User: The target is a putative glycosyltransferase from Streptococcus, possibly just one domain of it, and the binder is a nanobody.

Target sequence: MENELISIIVPIYNVENYLRQCLDSILNQTYQNFECLLINDGSPDNSADICREYVEKDSRFKYFEKENGGVSSARNLGIERSGGGRTLRLLTQMIG

Starting nanobody: QVQLQESGGGLVQAGGSLRLSCAASGRTSSLRAMGWFRKAPGKEREFVAAIRKKGGTTYYADSVKGRFAFSRDNAKNTVYLQMNSLKPEDTAVYYCVASSIFYYGYGDEEYYKYWGQGTQVTVSS

Modelled complex:
């Protein structure tokens, strides 16, 4: 059983139709010691409400929202706010 | 950057009311949260209230719930803290705070980048 924290950074912009599928796959993964940073990059859709659902159901999900600045700015915020995880994952291909 | 200016502090008798104002200027479109902290003599700074830009949801410290109401002007230049049923324990310097990021750790003072100068509220018995 690994004890290393994995920080998963999920940049979010205009992806409400795909977001639940992405977050469900993260929630159901077999590795348990993770944090998932949901970075809402000023998304104009209902992504914020979807994120709130996951944050409320599981404390490993953490939500941040900022003014739109592009995927690199969202990734940088996620890195800045990570809990010191040694492994970072960016899920841009699953979002938009 | 963002500048915050508090006003509306003063001396009031216990049971009374005050309305604090915080005017924001500068790059205010980037803000995602605003709030209030307070510093009483001999105590550490403590969270009072926060408001999320998206949806306008308000959050309160347990010690002020039901007595304080946080609101914002529809023009979004100014936020207000209506303080009712004031007690001597509410005596403090009140600081307006703001962040370009909203997250559910709104009670953590280190996450607010912008701080006003503070306004004194004194509640006499």
């Amino acid at each position: 059983m690994e004890n290393e924290l994995i920080s998963i950074i999920v940049p979010i912009y205009n992806v409400e139709n795909y977001l639940r599928q992405c977050l469900d796959s993260i929630l159901n993964q077999t590795y348990q010691n993770f944090e998932c940073l949901l970075i809402n990059d000023g998304s104009p859709d209902n992504s914020a409400d979807i994120c709130r659902e996951y944050v409320e159901k599981d404390s490993r999900f953490k939500y941040f929202e900022k003014e739109n600045g592009g995927v690199s700015s969202a990734r940088n915020l996620g890195i800045e706010r990570s809990g010191g995880g040694r492994t970072l994952r960016l899920l841009t291909q699953m979002i938009g | 950057q963002v500048q915050l200016q508090e006003s509306g502090g003063g001396l009031v008798q216990a049971g009374g009311s005050l309305r604090l104002s915080c005017a924001a200027s500068g790059r205010t479109s980037s803000l995602r949260a605003m709030g209030w902290f307070r510093k009483a003599p001999g105590k550490e700074r403590e969270f009072v209230a926060a408001i999320r830009k998206k949806g306008g949801t308000t959050y309160y410290a347990d010690s002020v719930k039901g007595r304080f109401a946080f609101s914002r002007d529809n023009a979004k230049n100014t936020v207000y803290l209506q303080m009712n049923s004031l007690k001597p324990e509410d005596t403090a310097v009140y600081y307006c705070v703001a962040s370009s990021i909203f997250y559910y750790g709104y009670g953590d003072e280190e996450y607010y980048k912008y701080w006003g100068q503070g306004t004194q509220v004194t509640v006499s018995s």

Where is the site?

Model: It spans the target's strand residues Y63, F64 and E65, loop residues K66 and E67, and helix residues A48, R52, V55, L77 and R81. Numbering is sequential along each chain rather than by antibody convention. Every structure and binding outcome here is computed, not measured. Each mutant is compared with the template, meaning the best design so far.

User: The binder's Y103, in CDR3, rests against target F64. Should Y103L go into affinity maturation?

Model: No; it is predicted to undermine binding severely. The mutant has no reliable placement on the target. Side-chain shape may matter here, but there are no contacts to show how.

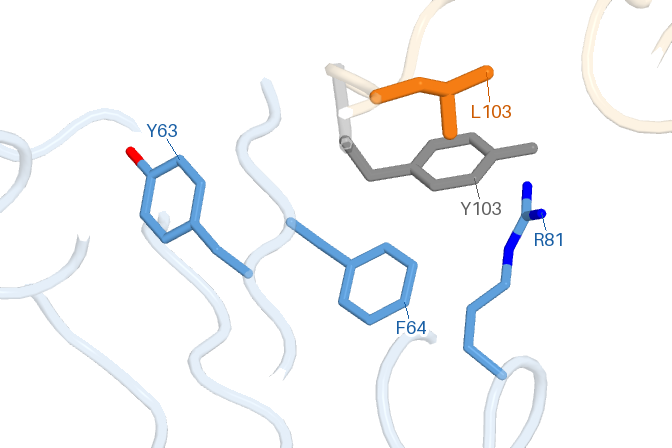
Y103L overlaid on the template's pose near target Y63, F64 and R81, with the old side chain gray, the new one orange and target residues blue. Each close-up shows one of several predicted models, with close polar atoms joined by dashes; the text counts only contacts that most of the models share.

User: Its neighbor Y104 lies against target Y63. Verdict on Y104M?

Model: Detrimental, by prediction, so Y104 stays. The binding geometry becomes uncertain, perhaps because flexible methionine substitutes poorly for a flat ring against Y63.

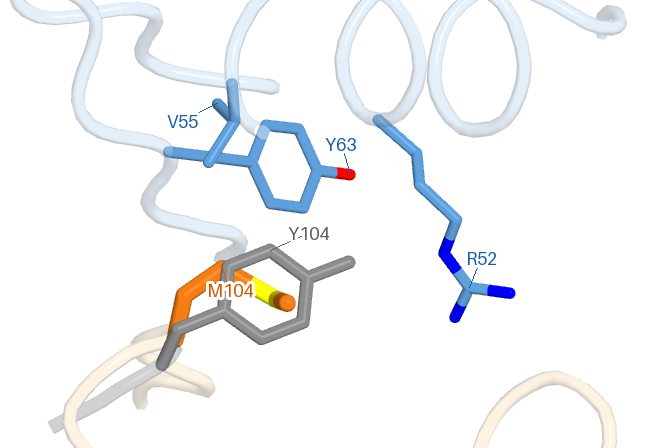
Y104M with target R52, V55 and Y63.

User: The binder's K53, in CDR2, makes no consistent target contact. Is K53M predicted to strengthen binding?

Model: Yes, modeled binding strengthens, and this mutant becomes the template. M53 has no consistent partner either, and binder Y111 loses its contact with target R81, so the contacts do not explain the gain.

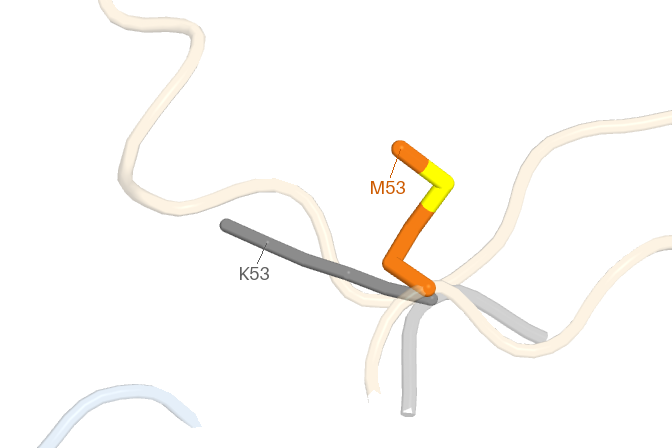
K53M, with no target residue close enough to draw.

User: Binder Y103 still rests on target F64. What would you expect Y103V to do to binding?

Model: Strengthen it, the prediction says, so V103 joins M53 in the template. Valine keeps the F64 contact, so a ring is unnecessary here. Its compact, beta-branched shape may fit better than leucine's, although the leucine mutant also lacks M53, which blurs the comparison.

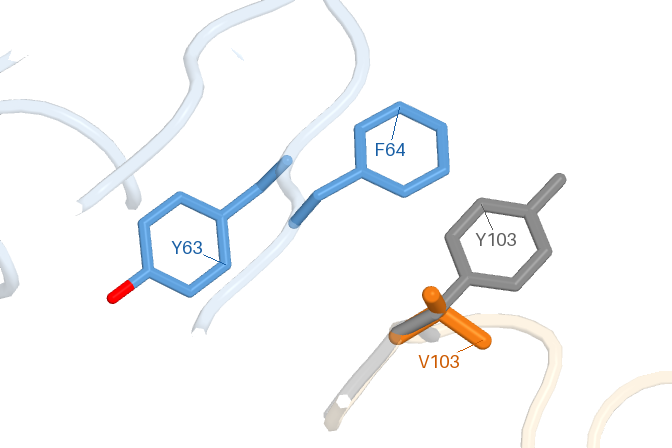
Y103V with target Y63 and F64.

User: In CDR3, F102 touches target Y63 and forms a backbone-to-backbone hydrogen bond with target E65. Should F102K be carried forward?

Model: No; predicted binding falls sharply, and no dependable pose emerges. Lysine has the same backbone groups, so the trouble probably lies in putting a flexible, charged chain where a ring meets Y63.

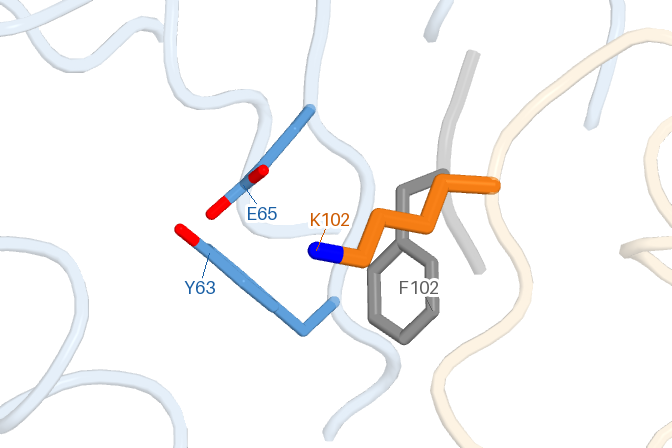
F102K with target Y63 and E65.

User: Verdict on F102D, which puts an acid in place of that ring beside target Y63 and E65?

Model: Strongly detrimental in the model, again without a settled pose. With both charges faring badly, lost nonpolar packing is a likelier cause than the sign of the charge.

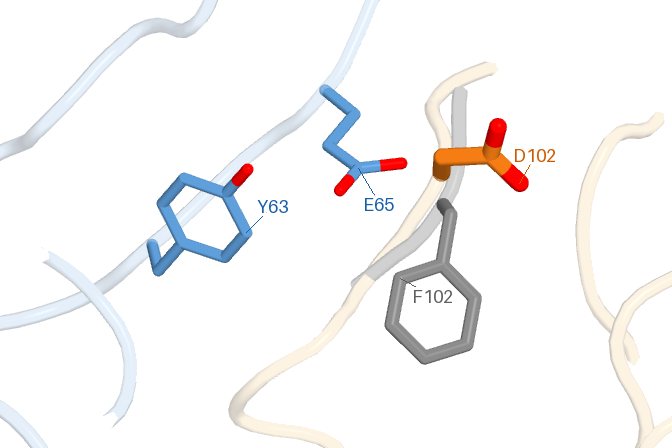
F102D with target Y63 and E65.

User: Y111, in CDR3, leans on target R81 in the current template. Does Y111R strengthen predicted binding?

Model: No, it is predicted to get much weaker. The nanobody cannot be placed with confidence, plausibly because the new arginine and R81 are both positive and repel each other.

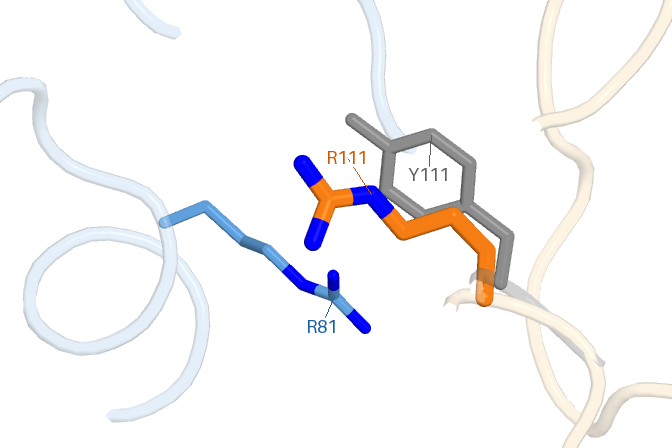
Y111R overlaid on the template's pose beside target R81.

User: What would you expect from Y111E, replacing the same tyrosine against target R81?

Model: Stronger binding is predicted, and E111 enters the template alongside M53 and V103. The glutamate forms a salt bridge with R81. Charge complementarity would account for both replacements at this position.

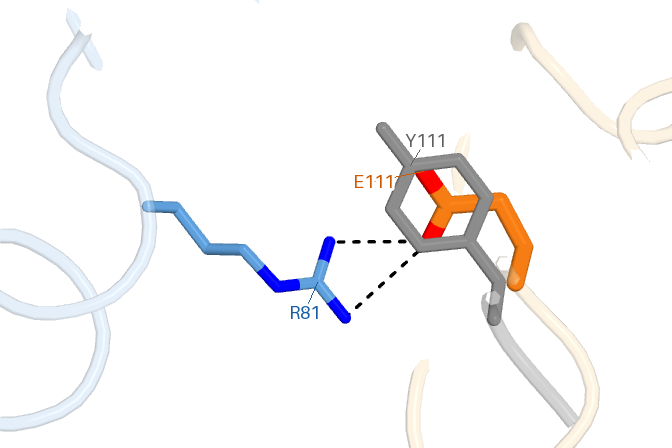
Y111E with target R81.

User: R32, in CDR1, lies along target E65, K66 and E67. Should R32N go into affinity maturation?

Model: No; it is expected to undermine binding badly. Asparagine only grazes that stretch. It probably lacks the reach of arginine, whose positive charge also suits the nearby glutamates.

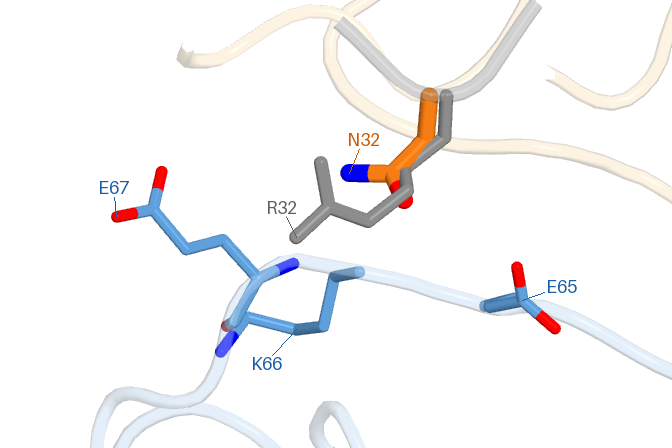
R32N with target E65, K66 and E67.

User: Back at binder F102, with its ring on target Y63 and its backbone bonded to target E65, what is the verdict on F102V?

Model: Highly detrimental, as computed, with no trustworthy pose. Being nonpolar appears insufficient. The broad ring may be needed to reach Y63 and steady the backbone pairing.

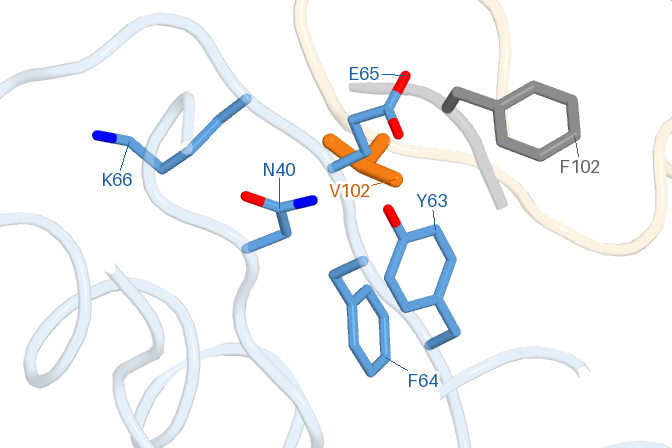
F102V overlaid on the template's pose near target N40, Y63, F64, E65 and K66.

User: The binder's R52, in CDR2, forms a salt bridge with target E65. Is R52N predicted to strengthen binding?

Model: No, modeled binding gets far weaker. The short, neutral asparagine hardly reaches E65. Binder R32 loses target K66, binder F102 shifts its packing from target Y63 to E65, and binder Y104 gains packing and a hydrogen bond with target E56. These new contacts apparently cannot make up for the lost bridge.

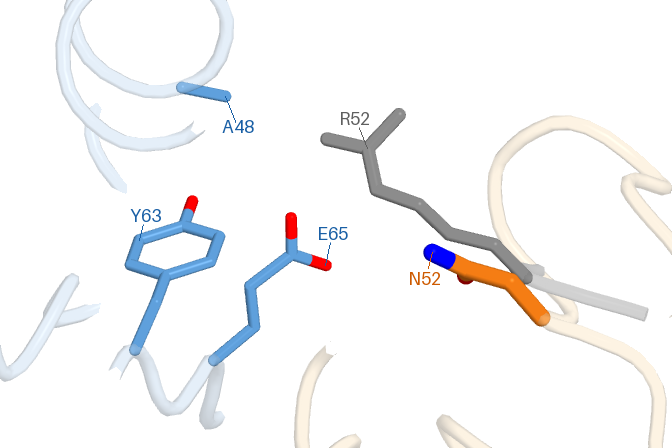
R52N with target A48, Y63 and E65.

User: What would you expect from R32G, which removes the binder side chain lying along target E65, K66 and E67?

Model: A large drop in predicted binding. Glycine holds no lasting contact, and binder I101 also loses target F64. This suggests that R32 helps seat the interface beyond its own loop.

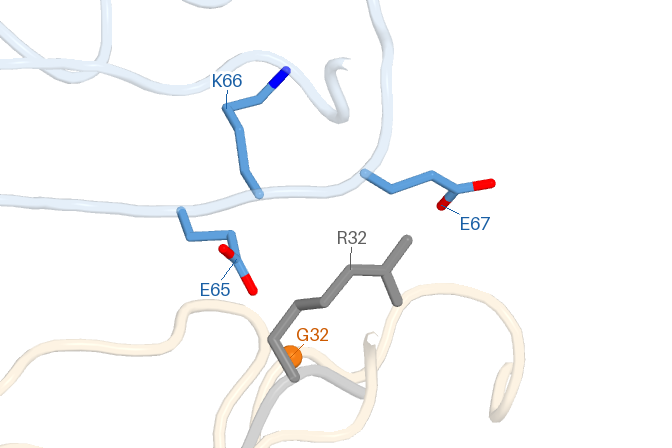
R32G with target E65, K66 and E67.

User: Binder Y104 now touches the target's R52 as well as its Y63. Should Y104E be carried forward?

Model: No; it weakens computed binding. E104 forms a salt bridge with target R52, and binder Y59 gains a hydrogen bond to that residue. However, the Y63 packing disappears, and the positive R52 side chains of binder and target come close together. As with methionine, losing the ring probably costs more than the replacement offers.

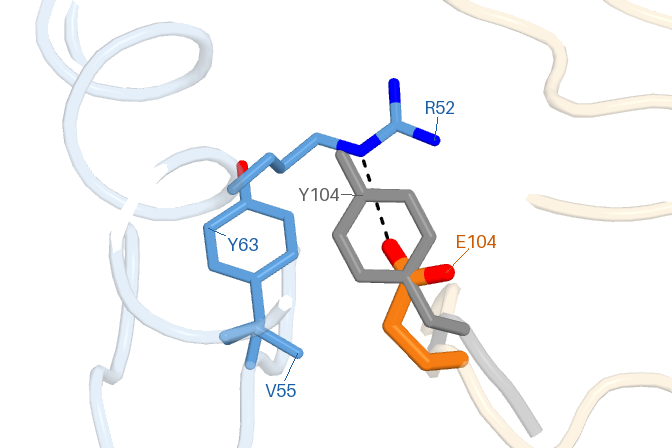
Y104E with target R52, V55 and Y63.

User: S30, in CDR1, only brushes target E67. Verdict on S30R?

Model: Detrimental in the prediction, so serine stays. The arginine lies against E67 and forms a salt bridge with it. These favorable-looking contacts leave the loss unexplained.

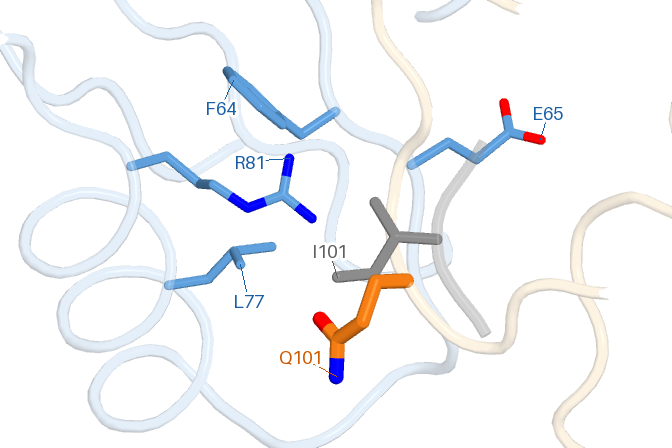
I101Q overlaid on the template's pose near target F64, E65, L77 and R81.

User: I101, in CDR3, nestles against target F64 and L77. Does I101Q strengthen predicted binding?

Model: No, it is predicted to become much weaker, and the pose is unresolved. F64 and L77 form a nonpolar patch, where glutamine's amide would probably shed water without finding hydrogen-bond partners.

User: What would you expect from I101K, at that same contact with target F64 and L77?

Model: Much weaker binding is expected, and no convincing pose is found. Burying a charge against nonpolar residues is costly, so both replacements suggest that this position needs a hydrophobic side chain.

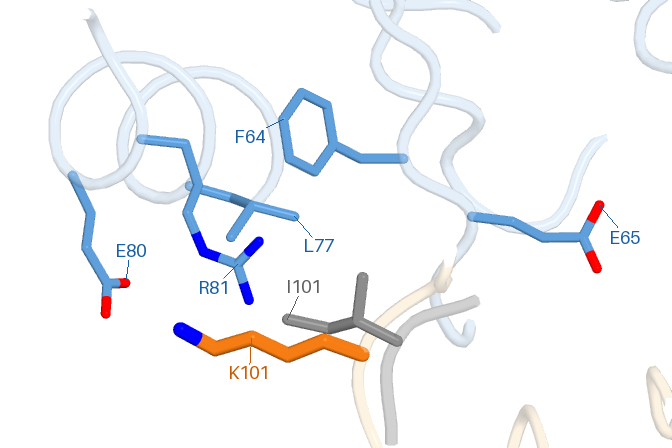
I101K overlaid on the template's pose near target F64, E65, L77, E80 and R81.

User: Returning to binder S30 and its faint contact with target E67, should S30R go into affinity maturation at this point?

Model: No; the template is unchanged, and predicted binding is weaker despite the new salt bridge.

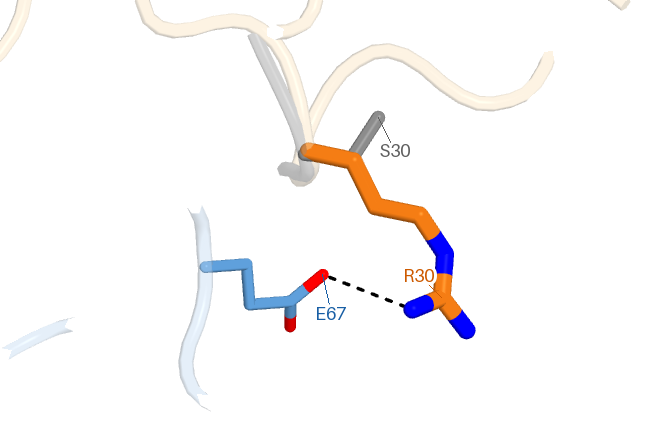
S30R with target E67.

User: Verdict on R32K, which keeps the binder's positive charge beside target E65, K66 and E67?

Model: Strongly detrimental, by prediction, with no reliable placement. Charge alone seems insufficient. Arginine's flat guanidinium group may cover this stretch in a way that lysine's small amine cannot.

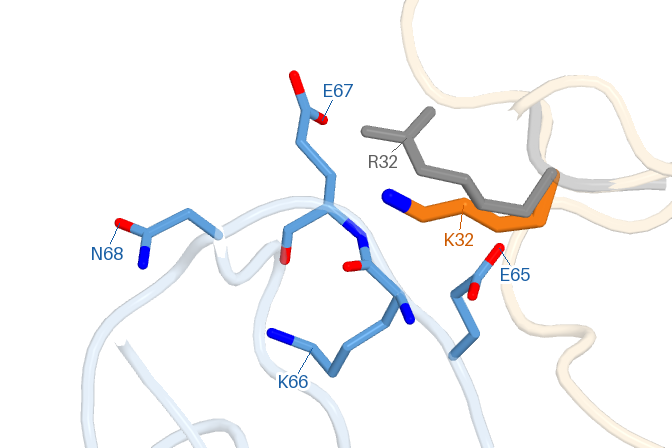
R32K overlaid on the template's pose near target E65, K66, E67 and N68.

User: Binder R52 pairs with target E65. Is R52K predicted to strengthen binding?

Model: No, computed binding gets far weaker, even though lysine keeps the salt bridge. K52 sits near the like-charged target R52, and binder R32 loses target K66. Binder Y104 gains packing and a hydrogen bond with target E56, plus a backbone hydrogen bond with target Y63. The rearrangement resembles that of R52N, suggesting that arginine's geometry helps position the nanobody.

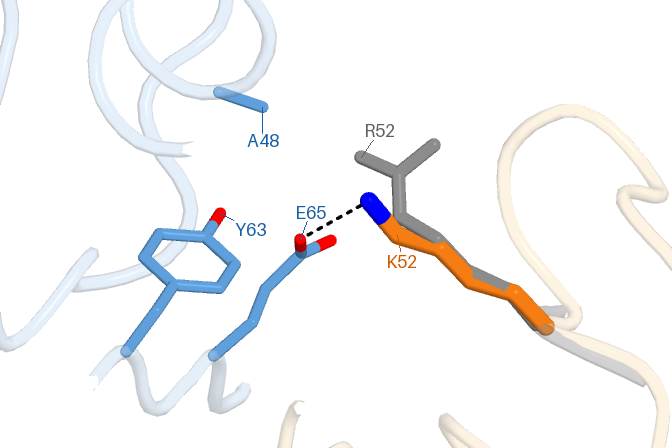
R52K with target A48, Y63 and E65.

User: What would you expect from R32E, reversing the binder's charge along target E65, K66 and E67?

Model: A steep loss of predicted binding, with no well-defined pose. Repulsion from E65 and E67 may contribute, but asparagine, glycine and lysine also fare badly, so the common cause is probably the loss of arginine itself.

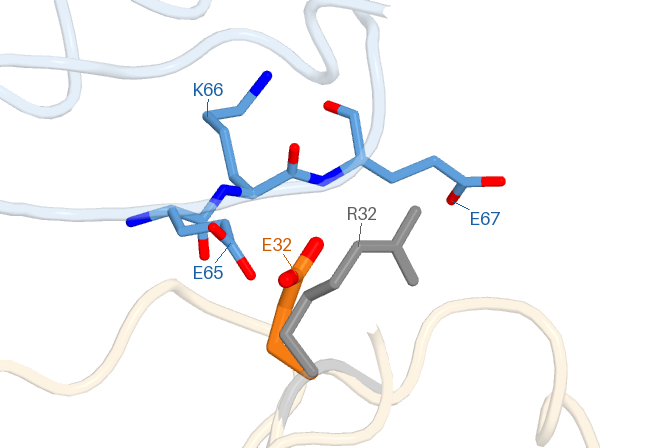
R32E overlaid on the template's pose near target E65, K66 and E67.

User: Which design is best overall?

Model: The template carrying K53M, Y103V and Y111E. It is predicted to bind far better than the starting nanobody, and its interface is modeled with confidence.

Final nanobody: QVQLQESGGGLVQAGGSLRLSCAASGRTSSLRAMGWFRKAPGKEREFVAAIRMKGGTTYYADSVKGRFAFSRDNAKNTVYLQMNSLKPEDTAVYYCVASSIFVYGYGDEEEYKYWGQGTQVTVSS

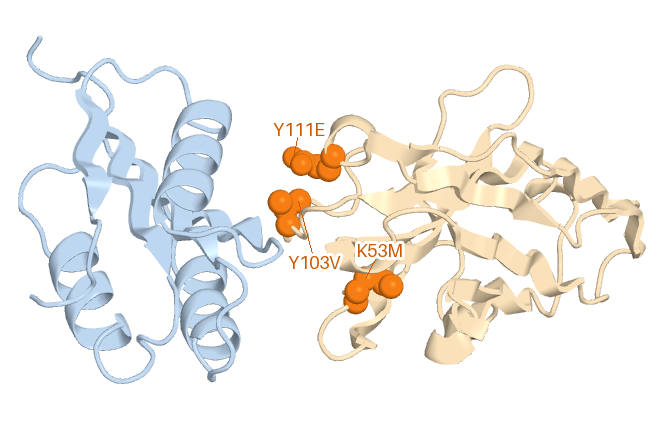
The final complex, with the target pale blue, the binder pale orange and side chains that differ from the start as orange spheres.

User: What does this target want from a binder?

Model: The predictions favor a nonpolar and aromatic CDR3 surface along the target's strand. Hydrophobic I101 meets target F64 and L77, and compact V103 also meets F64. Aromatic F102 lies on target Y63 while its backbone pairs with target E65, and aromatic Y104 covers target Y63 and R52.

Around that core, they favor complementary charges: binder R32 along target E65 to E67, binder R52 bridging to E65, and binder E111 bridging to target R81. Binder R27 also forms a salt bridge with E67, though no mutant tests it. Methionine is preferred to lysine at binder position 53, for no reason evident in the contacts.

On the binder, the predictions argue against polar or charged residues at 101, leucine at 103, losing the rings at 102 and 104, and a positive charge at 111. They also disfavor replacing R32 or R52, even with lysine. As S30R and Y104E show, an added salt bridge does not by itself improve predicted binding.